The binder covers a mostly helical patch on the target, Stage 0 sporulation protein A homolog from Eubacteriales, where phenylalanine rings lie among polar and charged side chains. The binder itself is a helical miniprotein of 72 residues.

Target sequence: MKIFICEDNEGQRFNLEQVIVSVLEKEDIKGNIELSSDSSKPIIDYISNNRCKGVYFLDIHIGEDMNGIELAEQINQIDKDAIIIMITSNKDMSHLVFKYHIGAIDYIVKENFEEVKKRVKECIICANNKLKDKSKDEYFFIERLDSVDKIKYEDILYFETCKKRFIGLNTVDSYIEFNGTLKDLEKKLDDRFIRCHKSYIVNKNKISNIDKKQRIITMEGGSKCYVSLLLLKKTVESILS

Starting binder: SLRTEEEDREALRLFRENAEIMREQGVEVEVPEEPGDDDEVVRILQNFLWYLEDPEVTREFIRLMRRVHRIQ

The predicted pose of the binder on its target:
């Protein structure tokens, strides 16, 4: 978990840093404060140059006007998975609640520090759970009786039938066998994968070439998968979409 | 506790001087007669740091917090 703070009050910014570090430690949550700033520019510069899924604690007032709203909007344009928490005064809260659609997970009123501490803790726990759910979109899991394999979808080239009731998983650098059928597997996979043959499910993002005449897909690294006649049109359409 | 008598004296001075200012602004703060353990001192410092607006006073409180935590 990468955490960002934007608050121009030095005492409040320092205090938020201490609260967040304490929560991460006490809740055993893996994370750090990547940037803590009195202005928006360092945060925008960082996320523009570094792909991340950040958790952002923002005051509506950073410097003169309501620049925290503008900052939240800019963050949402750059970090599509941003988790935003607004921490602001009662005065500014009346403007936020009914006027602006930032998509923040919470809008915390500053006037009671004990309430701020409680709500920051709840927000970090909530953000951690949201980030765990997104991890299911990045990893394929193979659960066995005494072990679990965790494989990045990014590394998966294709799945094939190899033995009766066994699937062979082909990655960029390895081969893994597990119990299952391509029929059942197809139901669990998202649209990154396409069933192109009774014997193959391929990662669309790892296709180097499709030969329509021979009905052969060439994967990154040179591996070849067949495409059935019945699935050829659907497979080509899916690759181009 | 690894706090010194000098640090405790400085903490109490800061608490007393700034407590009056904050009460005039409508913010109630606790000022102990003697410093407690490190956790109590930190809690009091955090309450001040949240409501203080004067930058120079805020920096005095931050320096004190860092010495209590033994951080730089």
């Amino acid at each position: 978990m990468k955490i960002f703070i934007c608050e121009d009050n030095e005492g409040q910014r320092f205090n938020l840093e201490q609260v967040i570090v304490s929560v991460l430690e006490k809740e055993d949550i893996k994370g750090n404060i990547e940037l803590s700033s009195d202005s928006s520019k360092p945060i925008i510069d960082y996320i523009s140059n570094n792909r991340c899924k950040g958790v952002y604690f923002l005051d509506i007032h950073i410097g003169e006007d309501m620049n925290g709203i503008e900052l939240a909007e800019q963050i949402n344009q750059i970090d599509k998975d941003a988790i935003i928490i607004m921490i602001t005064s009662n005065k500014d809260m009346s403007h936020l609640v009914f006027k602006y659609h930032i998509g923040a997970i919470d809008y915390i009123v500053k006037e009671n520090f004990e309430e701020v501490k409680k709500r920051v803790k709840e927000c970090i726990i909530c953000a951690n759970n949201k980030l765990k759910d997104k991890s299911k979109d990045e990893y394929f899991f193979i659960e066995r009786l005494d072990s679990v394999d965790k494989i990045k979808y990014e590394d998966i080239l294709y799945f094939e039938t190899c033995k009766k009731r066994f699937i062979g998983l082909n990655t960029v650098d390895s081969y893994i066998e597990f119990n299952g059928t391509l029929k059942d597997l197809e139901k669990k996979l998202d649209d990154r994968f396409i069933r192109c043959h009774k014997s193959y499910i391929v990662n669309k993002n790892k296709i180097s070439n499709i030969d329509k005449k021979q009905r052969i897909i060439t994967m990154e690294g040179g591996s070849k998968c067949y495409v059935s006649l019945l699935l050829l049109k659907k497979t080509v359409e899916s690759i181009l979409s | 506790s690894l706090r010194t008598e000098e640090e405790d004296r400085e903490a109490l001075r800061l608490f007393r001087e700034n407590a009056e200012i904050m009460r005039e602004q409508g913010v109630e703060v606790e000022v102990p007669e003697e410093p407690g353990d490190d956790d109590e001192v930190v809690r009091i410092l955090q309450n001040f740091l949240w409501y203080l607006e004067d930058p120079e006073v805020t920096r005095e409180f931050i320096r004190l917090m860092r010495r209590v935590h033994r951080i730089q």

All structures and effects on binding here are computed rather than measured, with each verdict resting on how a structure prediction model rates the interface. Every variant is made from, and compared with, the best design so far, called the parent. Mutations are always in the binder, and target residues are marked as such.

What does L49F/I62V/R66I do, given that L49 in helix 2 and I62 and R66 in helix 3 all rest against target F14, with I62 also meeting target E10? The predicted effect is strongly negative, and the model cannot place the binder with confidence. Reshaping so much around target F14 may spoil the fit, though no single mutation can be blamed.

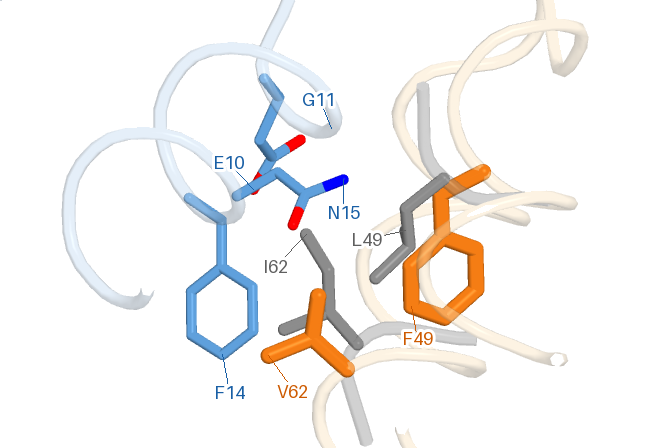
L49F and I62V are overlaid on the parent's pose near target E10, G11, F14 and N15, with old side chains gray, new ones orange and target residues blue. Only one of the repeated predictions is pictured each time, with dashes for its possible hydrogen bonds; the discussion ignores those that don't recur across predictions.

How does T4S/V29T/R67E fare, when neither the loop residues T4 and V29 nor R67 in helix 3 keeps steady contact with the target? It ranks far worse, and no reliable binding mode emerges. The contacts do not explain this; an effect on the binder's fold or charge is possible.

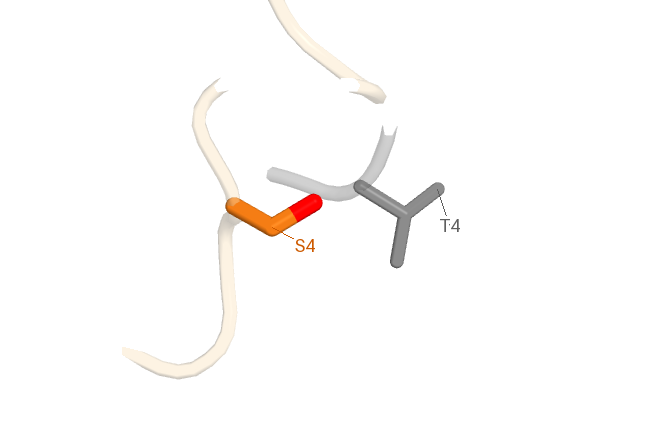
T4S is shown, with no target residue near enough to draw.

In helix 2, Y51 lies against target F113 and hydrogen bonds to its backbone, while A11 in helix 1 has no lasting target contact. What follows from A11L/Y51N? The variant is far more likely to bind, by the model, and becomes the parent. Neither new residue holds on to the target, but binder R43 now reaches target E114, and binder Q46 gains a hydrogen bond to target K117. Removing the bulky ring may let helix 2 settle differently, or leucine may firm up the fold; the two cannot be separated.

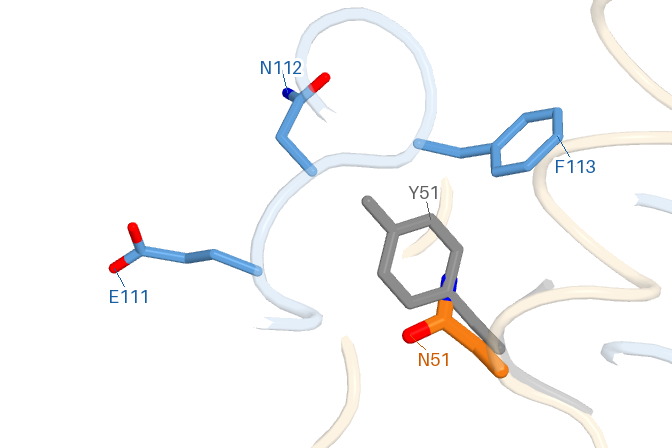
Y51N is shown beside target E111, N112 and F113.

Also in helix 2, N47 grazes target F113, and W50 nestles among target Q12, N15, L16, K110, F113 and V116, with a backbone hydrogen bond to Q12. What is the effect of N47I/W50T? It is predicted to destabilize the complex greatly, leaving the binder's position uncertain. Threonine probably cannot fill the space of the broad tryptophan ring, although N47I may contribute.

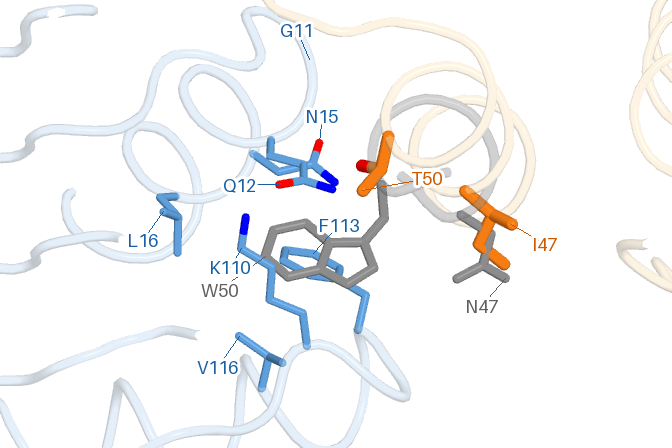
W50T and N47I are overlaid on the parent's pose near target Q12, N15, L16, K110, F113 and V116.

What about P35L/L52Q/H69L, where loop residue P35 has no steady target partner, loop residue L52 makes a backbone hydrogen bond to target N9, and H69 in helix 3 brushes target Q18? The ranking is essentially unchanged, so the parent stays. Q52 keeps the hydrogen bond, which plausibly needs no particular side chain, and L69 leans on target Q18. Binder L49 trades target F14 for N15, so gains and losses may cancel.

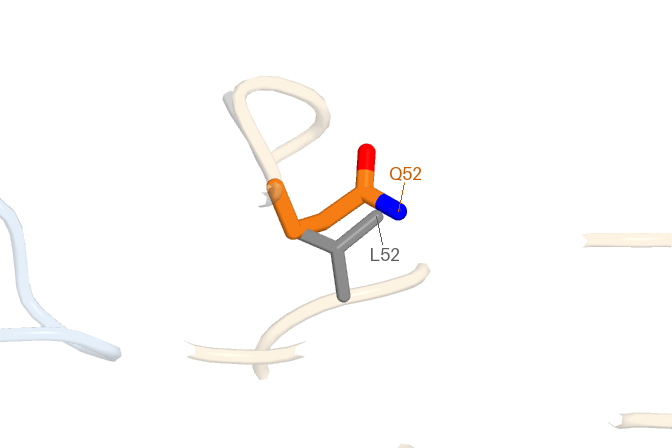
L52Q is shown, with no target residue within drawing range.

R43 in helix 2 touches target E114, W50 fills the space between target L16, F113 and their neighbours, and M65 in helix 3 meets target F14. How does R43N/W50Q/M65F compare? It is far inferior by the score, with no trustworthy placement on the target. Loss of the tryptophan's large nonpolar surface is again a likely cause, but the other mutations also alter interface residues.

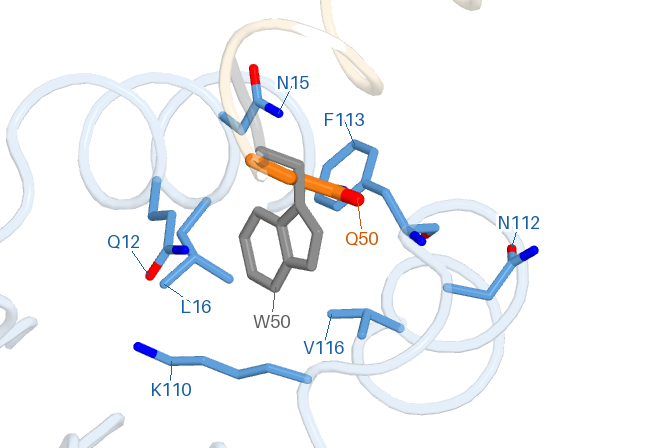
W50Q is overlaid on the parent's pose among target Q12, N15, L16, K110, F113 and V116.

Q46 in helix 2 lies against target N15 and F113, with a backbone hydrogen bond to N15 and a hydrogen bond to target K117. In helix 3, T58 touches target E10 and H69 skims target Q18. What happens with Q46F/T58Y/H69N? Binding becomes much less likely, by the model, which finds no convincing arrangement. Phenylalanine lacks the hydrogen-bonding amide of glutamine, and tyrosine may be too bulky at position 58.

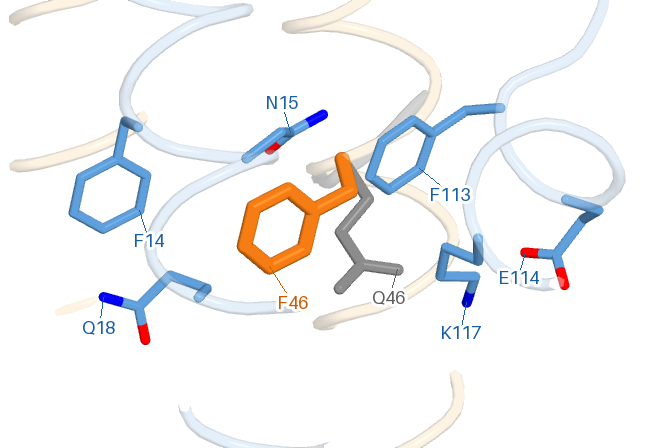
Q46F is overlaid on the parent's pose near target N15, Q18, F113 and K117.

Where does L2P/H69Y rank, given that L2 sits in a loop without steady target contact and H69 only just reaches target Q18? It ranks worse, and the parent is kept. Y69 now rests on target Q18, and binder L49 adds contact with target N15, while P2 stays unengaged. These added contacts do not account for the decline.

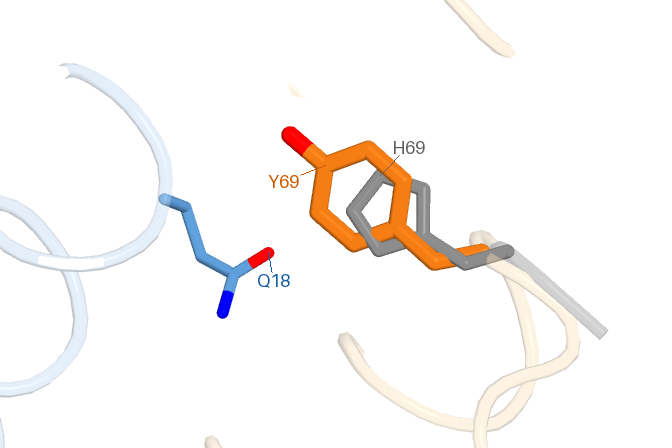
H69Y is shown next to target Q18.

What comes of Q46H/I62R, which replaces the glutamine spanning target N15, F113 and K117 and the isoleucine lying on target E10 and F14? The predicted effect is large and negative, and the model settles on no dependable complex. Histidine may not reproduce glutamine's hydrogen-bond geometry, and a long, charged arginine may fit poorly where a compact hydrophobic group meets the ring.

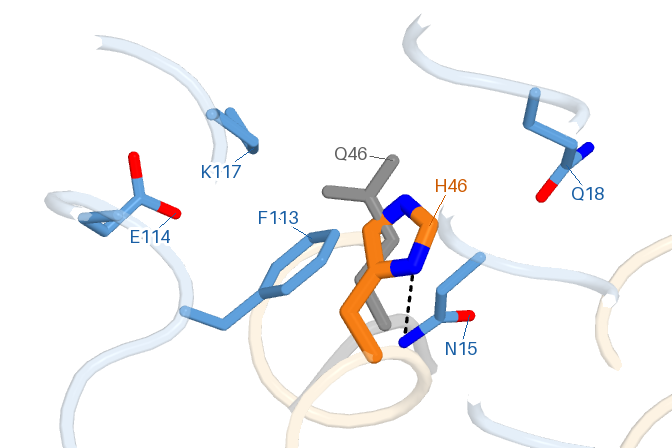
Q46H is shown with target N15, Q18, F113, E114 and K117.

Binder N18 in helix 1 and D37 in a loop have no steady target contacts, and H69 still grazes target Q18. How does N18L/D37G/H69Y fare? It is superior by the score and becomes the parent. Y69 lies against both target F14 and Q18, while L18 and G37 remain off the interface. Binder R43 gains a salt bridge to target E114, and binder L49 picks up packing against target N15 as Q46 loses it. Tyrosine may help cover target F14, but the same mutation ranks worse alongside L2P, so its companions seem to matter.

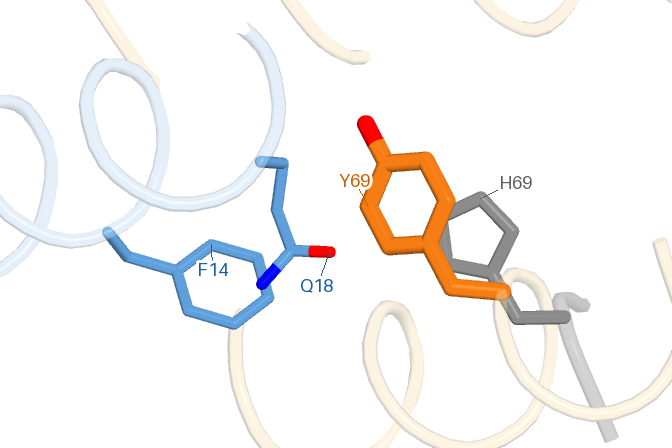
H69Y is shown with target F14 and Q18.

In this parent, Q46 hydrogen bonds to target N15 and K117, L49 covers target G11, F14 and N15, and M65 touches target F14. What does Q46M/L49F/M65D do? It is predicted to destabilize the complex severely, and the docking becomes uncertain. Plausible causes include the lost amide at 46, crowding at 49 and a negative charge against an aromatic face at 65.

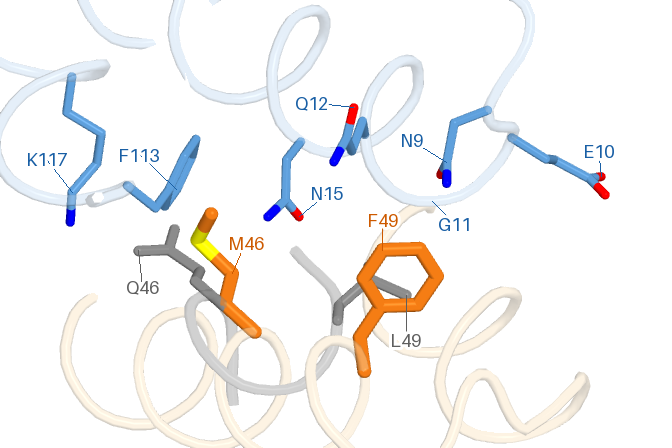
Q46M and L49F are overlaid on the parent's pose near target G11, Q12, N15, F113 and K117.

How does the model judge R43K/L52H, when R43 forms the salt bridge to target E114 and L52 now only brushes target N9? The variant ranks far worse and has no well-defined position on the target. Lysine keeps the charge but is shorter and lacks arginine's forked end, so it may pair less well here. A cost from histidine is also possible.

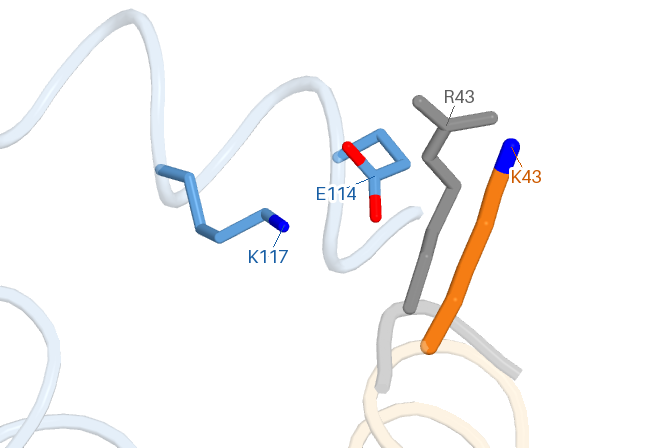
R43K is shown beside target E114 and K117.

And R43W/Q46M/L52H, which changes the partners of target E114, K117 and N9, respectively? By the model, it is far less likely to bind, and no credible bound structure appears. Tryptophan cannot form a salt bridge and methionine is a poor hydrogen-bond partner, so helix 2 probably loses its polar links to this charged edge of the site.

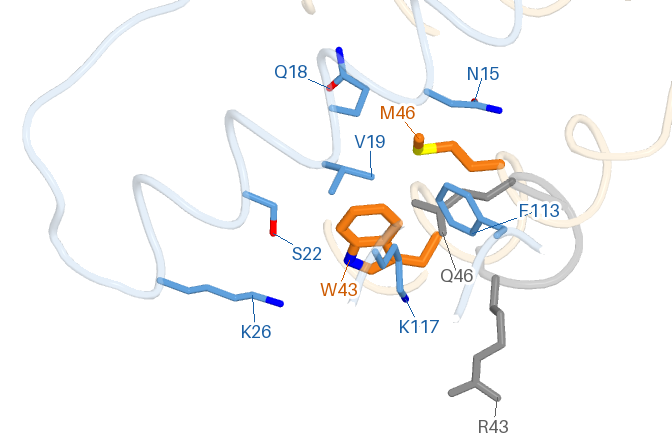
Q46M and R43W are shown with target N15, Q18, V19, S22, K26, F113 and K117.

What results from L49I/L52S, with L49 lying across target G11, F14 and N15 and L52 lightly touching target N9? The predicted effect is about neutral, and the mutations are not carried forward. Of leucine's partners, I49 keeps only target G11, and S52 still skims target N9. The salt bridge from binder R43 also disappears, which suggests that neither it nor leucine's full reach is indispensable.

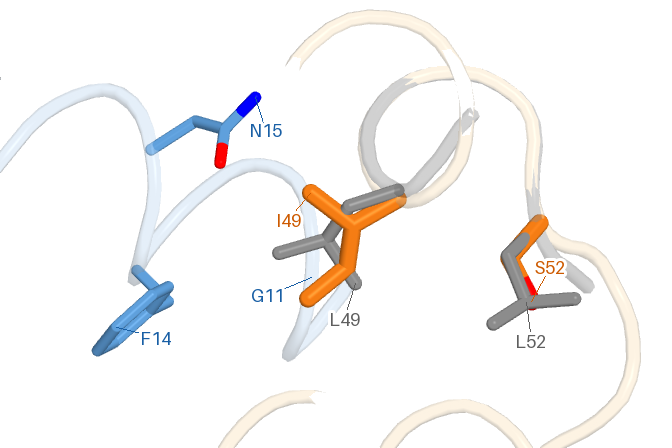
L49I and L52S are shown near target G11, F14 and N15.

R43 in helix 2 and R59 in helix 3 form salt bridges with target E114 and E10, respectively. Where does R43K/R59P stand? It is greatly inferior by the score. K43 still touches target E114, P59 hardly reaches target E10, and neither makes a salt bridge. Besides that loss, proline may distort helix 3, since it cannot donate a backbone hydrogen bond.

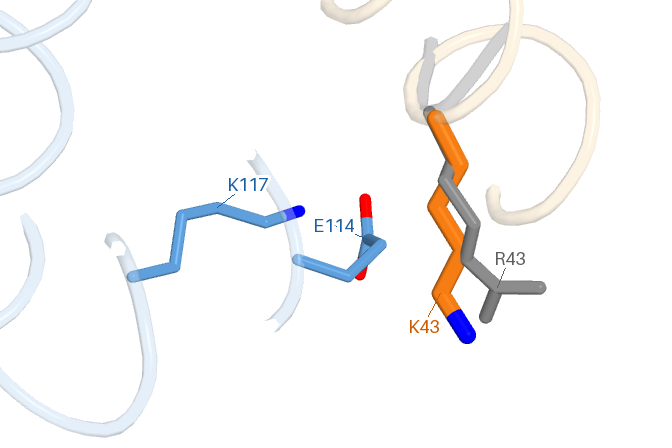
R43K is drawn with target E114 and K117.

What is the effect of I62V/Y69F, given that I62 sits against target E10 and F14, and Y69 against target F14 and Q18? It ranks far worse. Both new residues keep those partners, but the salt bridges from binder R43 and R59 vanish, and Q46 loses its hydrogen bond to target K117 while regaining packing against target N15. Trimming just a methyl and a hydroxyl group may shift the binder enough to break polar contacts elsewhere.

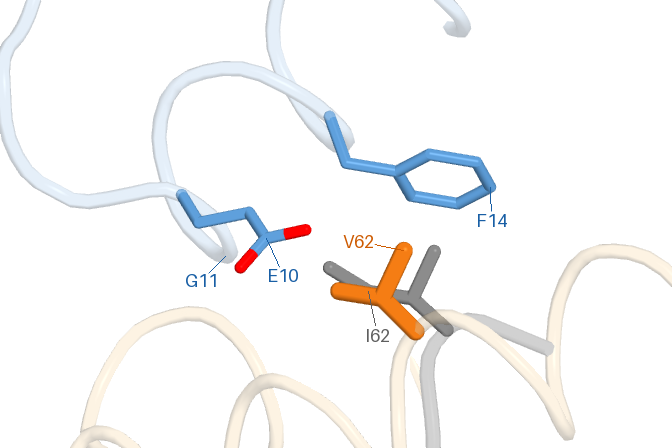
I62V is shown with target E10, G11 and F14.

How does Q46I/L49M/L52F compare, when Q46 links target N15, F113 and K117, L49 covers target G11, F14 and N15, and L52 grazes target N9? The predicted effect is sharply negative, with no secure placement of the binder. As in the other variants at position 46, losing glutamine is a reasonable suspect, though it is never changed alone.

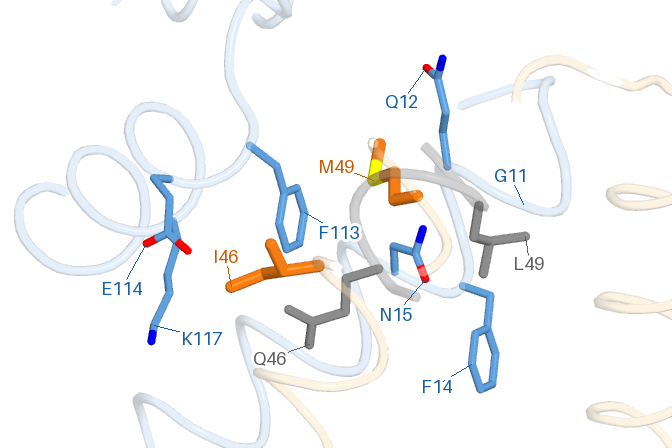
Q46I and L49M are shown near target G11, F14, N15, F113 and K117.

The best design overall combines A11L/Y51N with N18L/D37G/H69Y. It ranks far better than the start, and its interface is predicted with confidence.

Final binder: SLRTEEEDRELLRLFRELAEIMREQGVEVEVPEEPGGDDEVVRILQNFLWNLEDPEVTREFIRLMRRVYRIQ

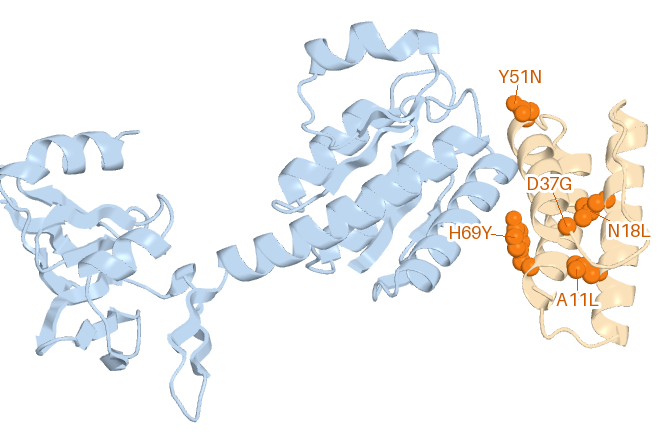
The whole final complex is shown with the target pale blue, the binder pale orange and side chains that differ from the start as orange spheres.

On helix 2, the predictions favor a large aromatic anchor, W50, among target Q12, N15, L16, K110, F113 and V116. Beside it, they favor glutamine at 46 to hydrogen bond with target N15 and K117, arginine at 43 facing target E114, and leucine or isoleucine at 49 over target G11. On helix 3, they favor R59 paired with target E10, with T58 alongside, and a cover over target F14 formed by I62, M65, R66 and Y69, the last also reaching target Q18.

The variants that the model disfavors shrink W50, replace Q46 or R43, put phenylalanine at 49, shorten I62, add charge at 62 or 65, or place proline in helix 3. Because the mutations come in groups, these warnings are inferences about each position. Residues away from the target also deserve care, since changing only those can greatly lower the predicted likelihood of binding.